# Antibody Fv variants against a PadR family transcriptional regulator

The target is a PadR family transcriptional regulator from Micrococcales.

Target sequence: MSRIQAQQDAQLTRAVLPLLTLTLLADEESYGYQLIERLADLGLEVTTGLMYPLLSRLERDGMVSTRMVPSTSGPPRKYFALTEDGHTTRASVRQQWQIVATAVDLATEKENTPHA

Starting Fv, with the heavy chain (HC) and light chain (LC) each numbered sequentially: VH: EVQLLESGGGLVQPGGSLRLSCAASGFTLSSFLMSWVRQAPGKGLEWVSSIEPELGMTYYADSVKGRFTISRDNSKNTLYLQMNSLRAEDTAVYYCARKPFFNKDPEYRDAVWGQGTTVTVSS VL: QAVLTQPASLSASPGASASLTCTLRSGFRVRRRSIYWYQQKPGSPPQYLLRYVSDSIKQQGSGVPSRFSGSKDASANAGILLISGLQSEDEADYYCMITHDSRYVFGGGTKLTVL

This is the structural model for those sequences.
Amino acid sequence: MSRIQAQQDAQLTRAVLPLLTLTLLADEESYGYQLIERLADLGLEVTTGLMYPLLSRLERDGMVSTRMVPSTSGPPRKYFALTEDGHTTRASVRQQWQIVATAVDLATEKENTPHA
Amino acid sequence: EVQLLESGGGLVQPGGSLRLSCAASGFTLSSFLMSWVRQAPGKGLEWVSSIEPELGMTYYADSVKGRFTISRDNSKNTLYLQMNSLRAEDTAVYYCARKPFFNKDPEYRDAVWGQGTTVTVSS
Amino acid sequence: QAVLTQPASLSASPGASASLTCTLRSGFRVRRRSIYWYQQKPGSPPQYLLRYVSDSIKQQGSGVPSRFSGSKDASANAGILLISGLQSEDEADYYCMITHDSRYVFGGGTKLTVL
């Protein structure tokens, strides 16, 4: 019996990371490292070197806005929140992800047997 | 070999100060979330402070905020905890801890803890 | 209320299994979280055992025997550490931990006695 551990493919992670980031921000605004920890709690490890350039790009493209928030545990943090364009983009990308996920599920269900 | 070695603990009077050091070997300290965790005699584990990889944002437990300062010196690959205005309830073994990466080389996957250094605050 | 609740003690026989629970407070959902487990013997630092998210997303600590495993009980909002084939050296304190807001949050620990 093969041991299957959750192995993170870099290409797959990079492809889905924008959708995951927008989705987490739609639920609650966050600072950069908090997003890394929220992703780790979903089983996805990302580095600051991957996350921060993405956040910068999302801000430049108008998908997120930023503000400085006082912190009770440390210095003020730069928080990210979705803009209206960010919410629209998240909805569109989520729909496209559902198309891909459905295709994977259907292909997997048909393996090795005639299917109903 | 991945290792963490704490030092700088000792006996100090209430209101005094100590600086703890945690020397890291076998990995680059600034690439990981690093934390101080303490354990009072006969008690459980209590998170004290953390410093983020790379940018070095810092976080503190409410019980130590304003009194303790976490820092690191990347040229010495060493983590520090400056403890000021010490109180009797700060008496504990202080551990230096590294958060693992889930999908990195084996040396990155483990949570690594030091052996601890004892701080005793009494008059 | 504590964020993580663990029973203070548990006893089990050599060769049996022990199931150690770590219950998250209302407002936290175990389904979405990595649960970290640590073992601590008297006079020693904690030793990392494993991290569990799901059966497909988990990681065993280096040198940790396969008889240590993680799971979750979603209906109880709890993480579970299973130790099968108990040995006398498994007698220790066991802590669960989650990360929240860049902080480590520990449970109170369970003292496992092997009789």

All structures and changes in binding described here come from a computational assessment of predicted interfaces, not from measurement.

## Step 1: HC P100D

HC P100D leaves predicted affinity about the same. In CDR-H3, HC P100 only grazes target E45, and the aspartate finds no steady partner. The pose shifts, trading LC hydrogen bonds to target E37 and A40 for contacts with target T72 and S73, which may balance out. The starting design remains the parent sequence.

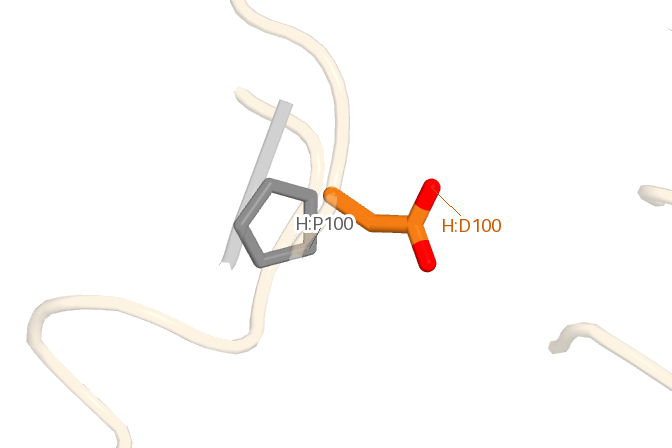
HC P100D, with the old side chain in gray and the new in orange; target residues, blue in other close-ups, are too distant to appear. Here and below, any dashes link polar atoms that lie close in one sampled model; the discussion ignores those that don't recur across predictions.

## Step 2: HC L33V

HC L33V is disfavored by the calculation. The CDR-H1 leucine rests against target Y33. A shorter, beta-branched valine may fit that ring less well, but the variant yields no reliable pose in which to check this. Leucine stays.

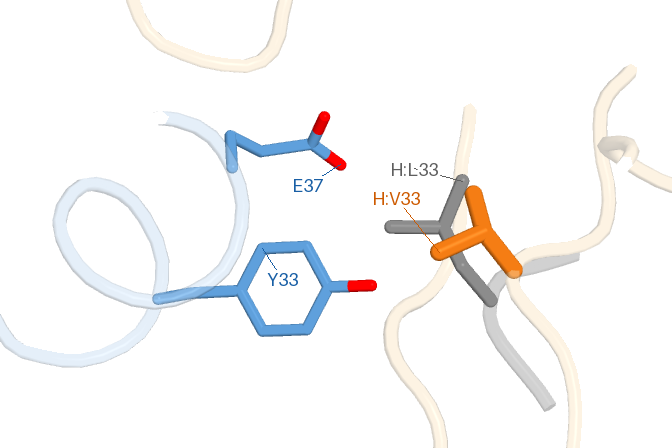
HC L33V beside target Y33 and E37.

## Step 3: HC E52M

With HC E52M, predicted affinity falls. HC E52, in CDR-H2, also lies against target Y33. Methionine keeps a long side chain but removes the carboxylate, suggesting that a polar group is useful here. The variant cannot be placed on the target with confidence, so the cause is uncertain. The parent sequence keeps glutamate.

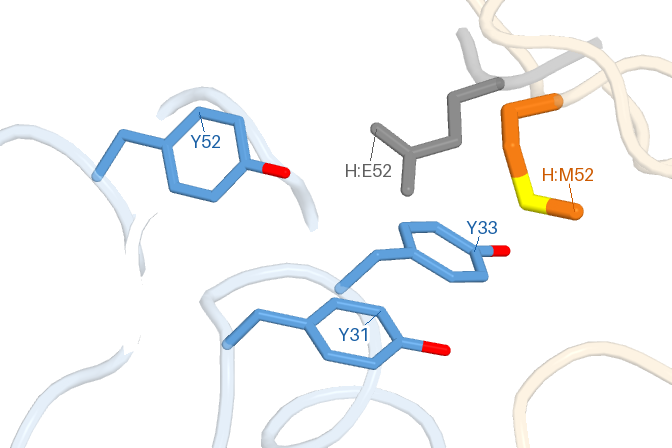
HC E52M with target Y31, Y33 and Y52.

## Step 4: HC L55I

HC L55I comes out about level in the prediction. Both isomers pack against target Y52, so this CDR-H2 contact appears to tolerate either shape. HC E52 gains a hydrogen bond to the same tyrosine without evident benefit, and the replacement is not kept.

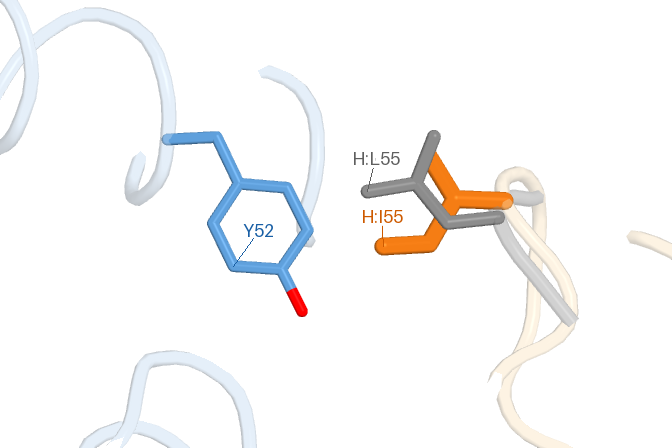
HC L55I next to target Y52.

## Step 5: LC R103Y

Predicted affinity is essentially unchanged by LC R103Y. The CDR-L3 arginine only brushes target T72 and S73, and tyrosine makes no lasting contact. The backbone hydrogen bond from LC S102 to target E37 disappears at little apparent cost. The parent sequence is unchanged.

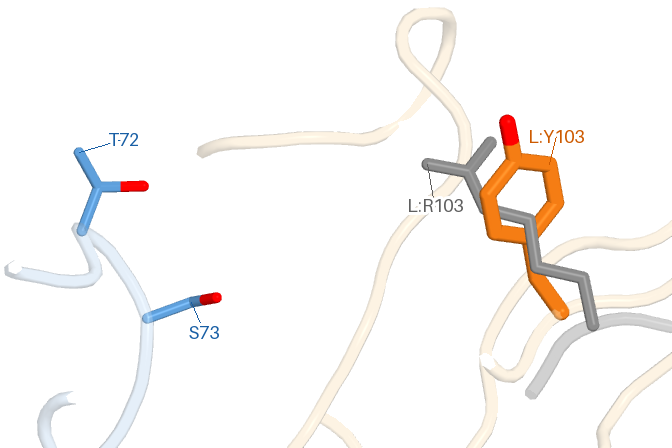
LC R103Y near target T72 and S73.

## Step 6: HC M57N

HC M57N is favored by the calculation. The CDR-H2 methionine packs against target P75, whereas asparagine hydrogen-bonds to target S71 and lies against target R77. The pose shifts: HC E52 gains packing and a hydrogen bond with target Y31, and the HC T58 backbone bonds to target S73, while LC S102 loses its bond to target E37.

A compact amide probably suits this serine-rich target loop better than a long nonpolar chain. HC M57N enters the parent sequence.

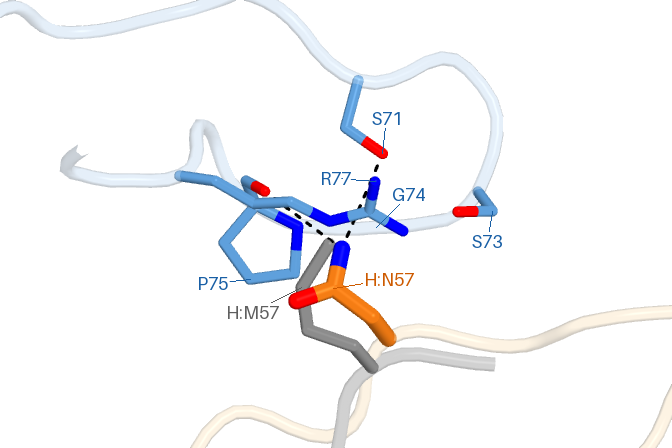
HC M57N, with the old binder laid onto the new pose, beside target S71, S73, G74, P75 and R77.

## Step 7: HC N103S

Predicted affinity rises sharply with HC N103S. In the parent sequence, this CDR-H3 asparagine makes only glancing contact with target Q7. Serine hydrogen-bonds to the backbone of target I4 and Q5 and packs against I4. HC F32 and F101 also close on target I4, and HC F102 forms a backbone-to-backbone bond with target Q7, although HC E54 loses its packing against target T48.

The smaller side chain seems to let the target's N-terminal segment settle along CDR-H3. The replacement is carried forward.

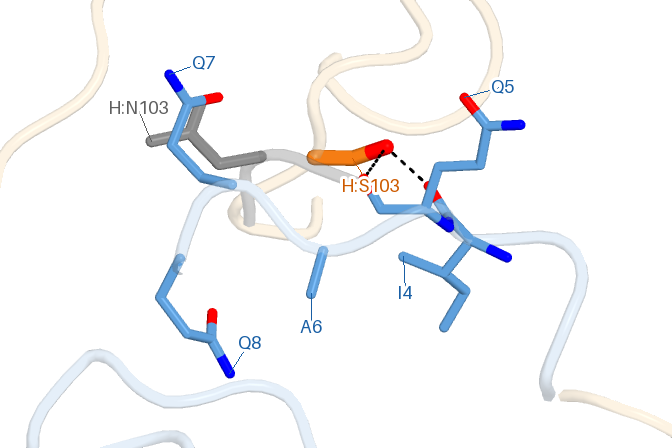
HC N103S with target residues I4 through Q8.

## Step 8: HC F102Q

HC F102Q is expected to be a much weaker binder. The phenylalanine covers target G43 and E45, while its backbone hydrogen-bonds to target Q7 and E45. Glutamine still touches both Q7 and E45 and keeps the bond to E45, but loses the G43 packing and the Q7 bond. A flat ring can lie close over glycine, and a flexible amide is probably a poor substitute. Phenylalanine is retained.

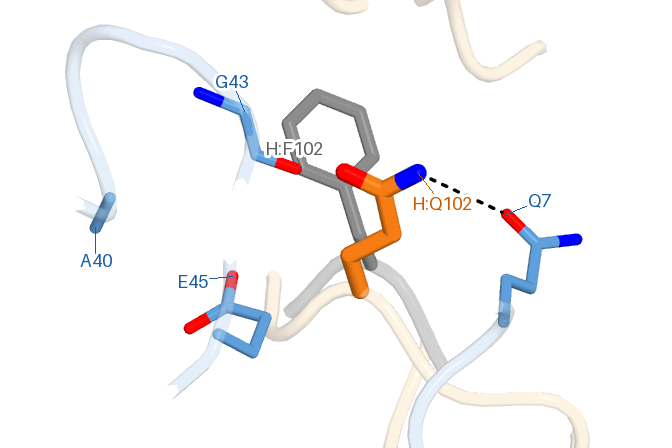
HC F102Q among target Q7, A40, G43 and E45.

## Step 9: LC R32H

LC R32H comes out far behind in the prediction. The CDR-L1 arginine forms a salt bridge with target D27, despite the like charge of target R38 nearby. Histidine, shorter and mostly neutral, loses the bridge and merely skims target D41.

CDR-H2 contacts with target Y31, S73 and R77 also disappear, which suggests that the salt bridge helps hold the whole Fv in position. The parent sequence keeps arginine.

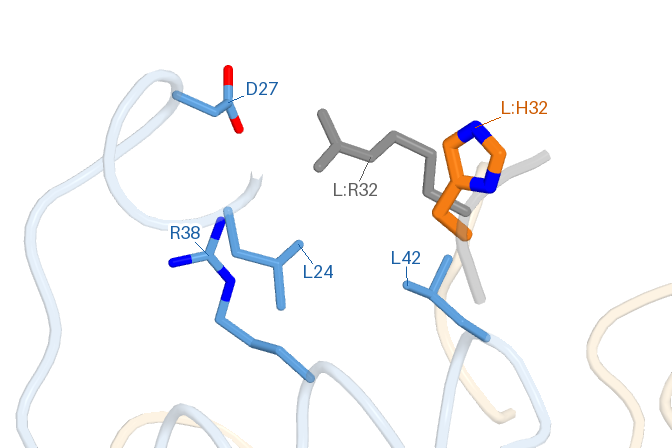
LC R32H with target L24, D27, R38 and L42.

## Step 10: HC Y108N

Predicted affinity decreases with HC Y108N. The CDR-H3 tyrosine packs against target R3 and I4, while asparagine reaches only I4. The larger ring likely gives the N-terminal segment more surface to rest on. The replacement is dropped.

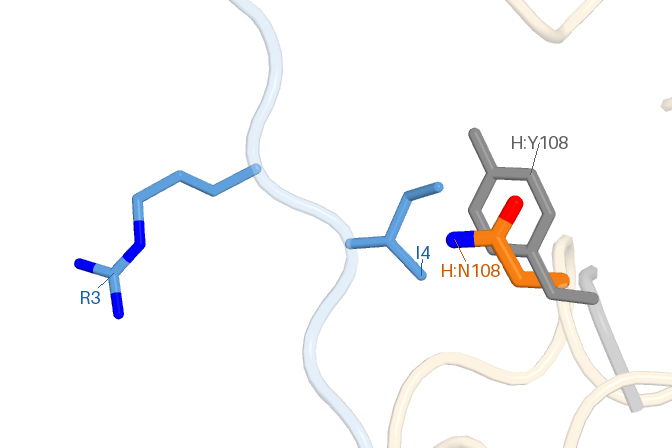
HC Y108N beside target R3 and I4.

## Step 11: HC F101K

The calculation disfavors HC F101K. Phenylalanine contacts both target I4 and E45. Lysine keeps only the E45 packing and forms no salt bridge, despite its complementary charge. HC F32 also loses target I4, and the bonds from HC F102 to target Q7 and from HC S103 to target Q5 break. The ring appears to support a hydrophobic cluster that holds the N-terminal segment, and it stays in the parent sequence.

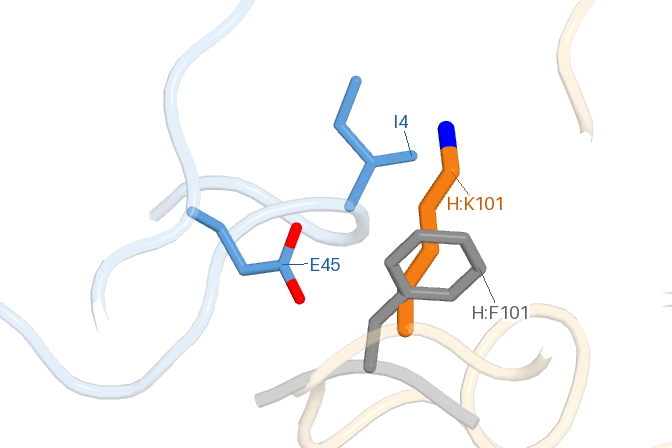
HC F101K with target I4 and E45.

## Step 12: HC S31D

HC S31D is expected to be a stronger binder. The CDR-H1 serine scarcely reaches target M1. Aspartate packs against target R3, forms a salt bridge with it, and makes a backbone-to-backbone hydrogen bond with M1. HC F101 gains packing against target M1, and HC K104 against target A6. The charge pair plausibly secures the tip of the N-terminal segment. HC S31D joins the parent sequence.

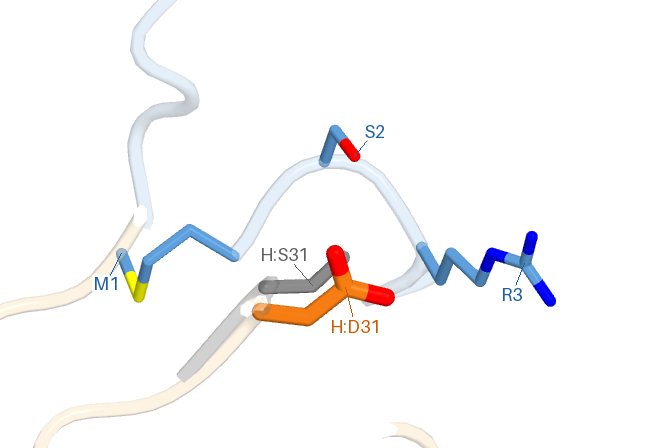
HC S31D next to target M1, S2 and R3.

## Step 13: HC L33I

With HC L33I, predicted affinity falls steeply. Leucine now touches target Y33 only lightly, whereas isoleucine packs against it. Packing also appears elsewhere, including HC L55 against target Y52 and HC Y59 against target Y31. However, HC E52 and Y59 both lose their hydrogen bonds to target Y31, and HC E52 loses its packing there too.

Valine also comes out behind in step 2, so beta branching here may disturb the neighboring polar network. Leucine is kept.

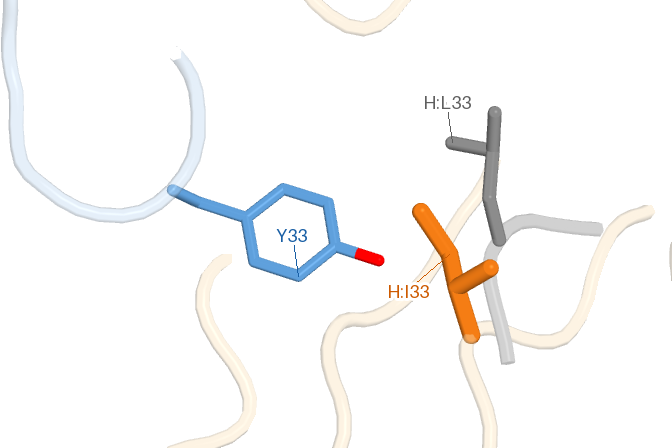
HC L33I against target Y33.

## Step 14: HC S103N

HC S103N, which restores the starting residue, is strongly disfavored by the calculation. Serine bonds to the backbone of target Q5; asparagine instead packs against target E45 and bonds to its backbone. HC D31 and F101 lose contacts with target M1, and HC F32 loses target I4. Gains at target Y33 and S73 evidently do not compensate. As in step 7, serine seems to accommodate the N-terminal segment better, and it is retained.

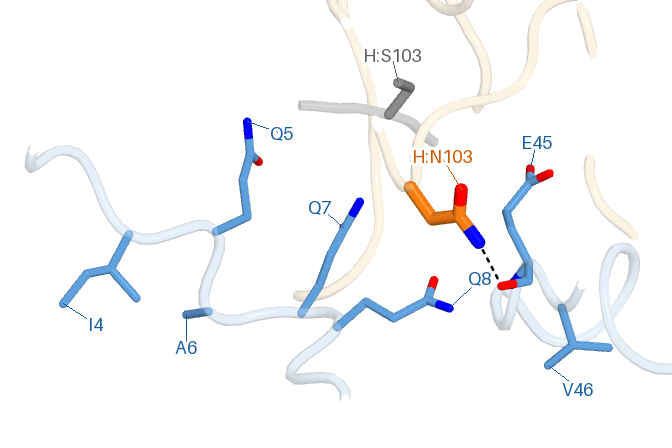
HC S103N with target I4 through Q8, E45 and V46.

## Final design: HC S31D + M57N + N103S

The best design of the series carries HC S31D + M57N + N103S. Its predicted affinity is far above that of the starting design, and its interface is modelled with confidence.

Final sequence: VH: EVQLLESGGGLVQPGGSLRLSCAASGFTLSDFLMSWVRQAPGKGLEWVSSIEPELGNTYYADSVKGRFTISRDNSKNTLYLQMNSLRAEDTAVYYCARKPFFSKDPEYRDAVWGQGTTVTVSS VL: QAVLTQPASLSASPGASASLTCTLRSGFRVRRRSIYWYQQKPGSPPQYLLRYVSDSIKQQGSGVPSRFSGSKDASANAGILLISGLQSEDEADYYCMITHDSRYVFGGGTKLTVL

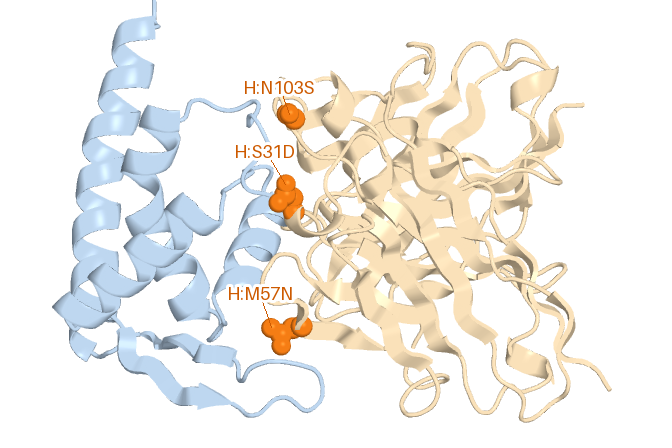
The final complex, with the target in pale blue, the binder in pale orange and the side chains of HC S31D + M57N + N103S as orange spheres.

## What this target wants from a binder

The predictions favor a binder that holds the target's N-terminal segment, M1 through Q7. That calls for an acidic residue at HC 31 facing target R3 and a small hydrogen-bonding serine at HC 103 against the target backbone. Aromatic rings are preferred at HC 101 and 108 near target I4, and at HC 102 over target G43 and E45.

In CDR-H2, the calculation favors asparagine at HC 57 beside the target loop from S71 to P75, with HC E52 and Y59 hydrogen-bonding to target Y31. On the light chain, it favors a long, positive side chain at LC 32 to reach target D27. The final model also pairs HC K99, LC R33 and LC R51 with target E37, D41 and E45, respectively, though no step tests these positions.

The predictions argue against beta branching at HC 33, methionine at HC 52, asparagine at HC 103, histidine at LC 32, and flexible polar replacements for the CDR-H3 aromatics. The replacements tried at HC 55, HC 100 and LC 103 make little computed difference.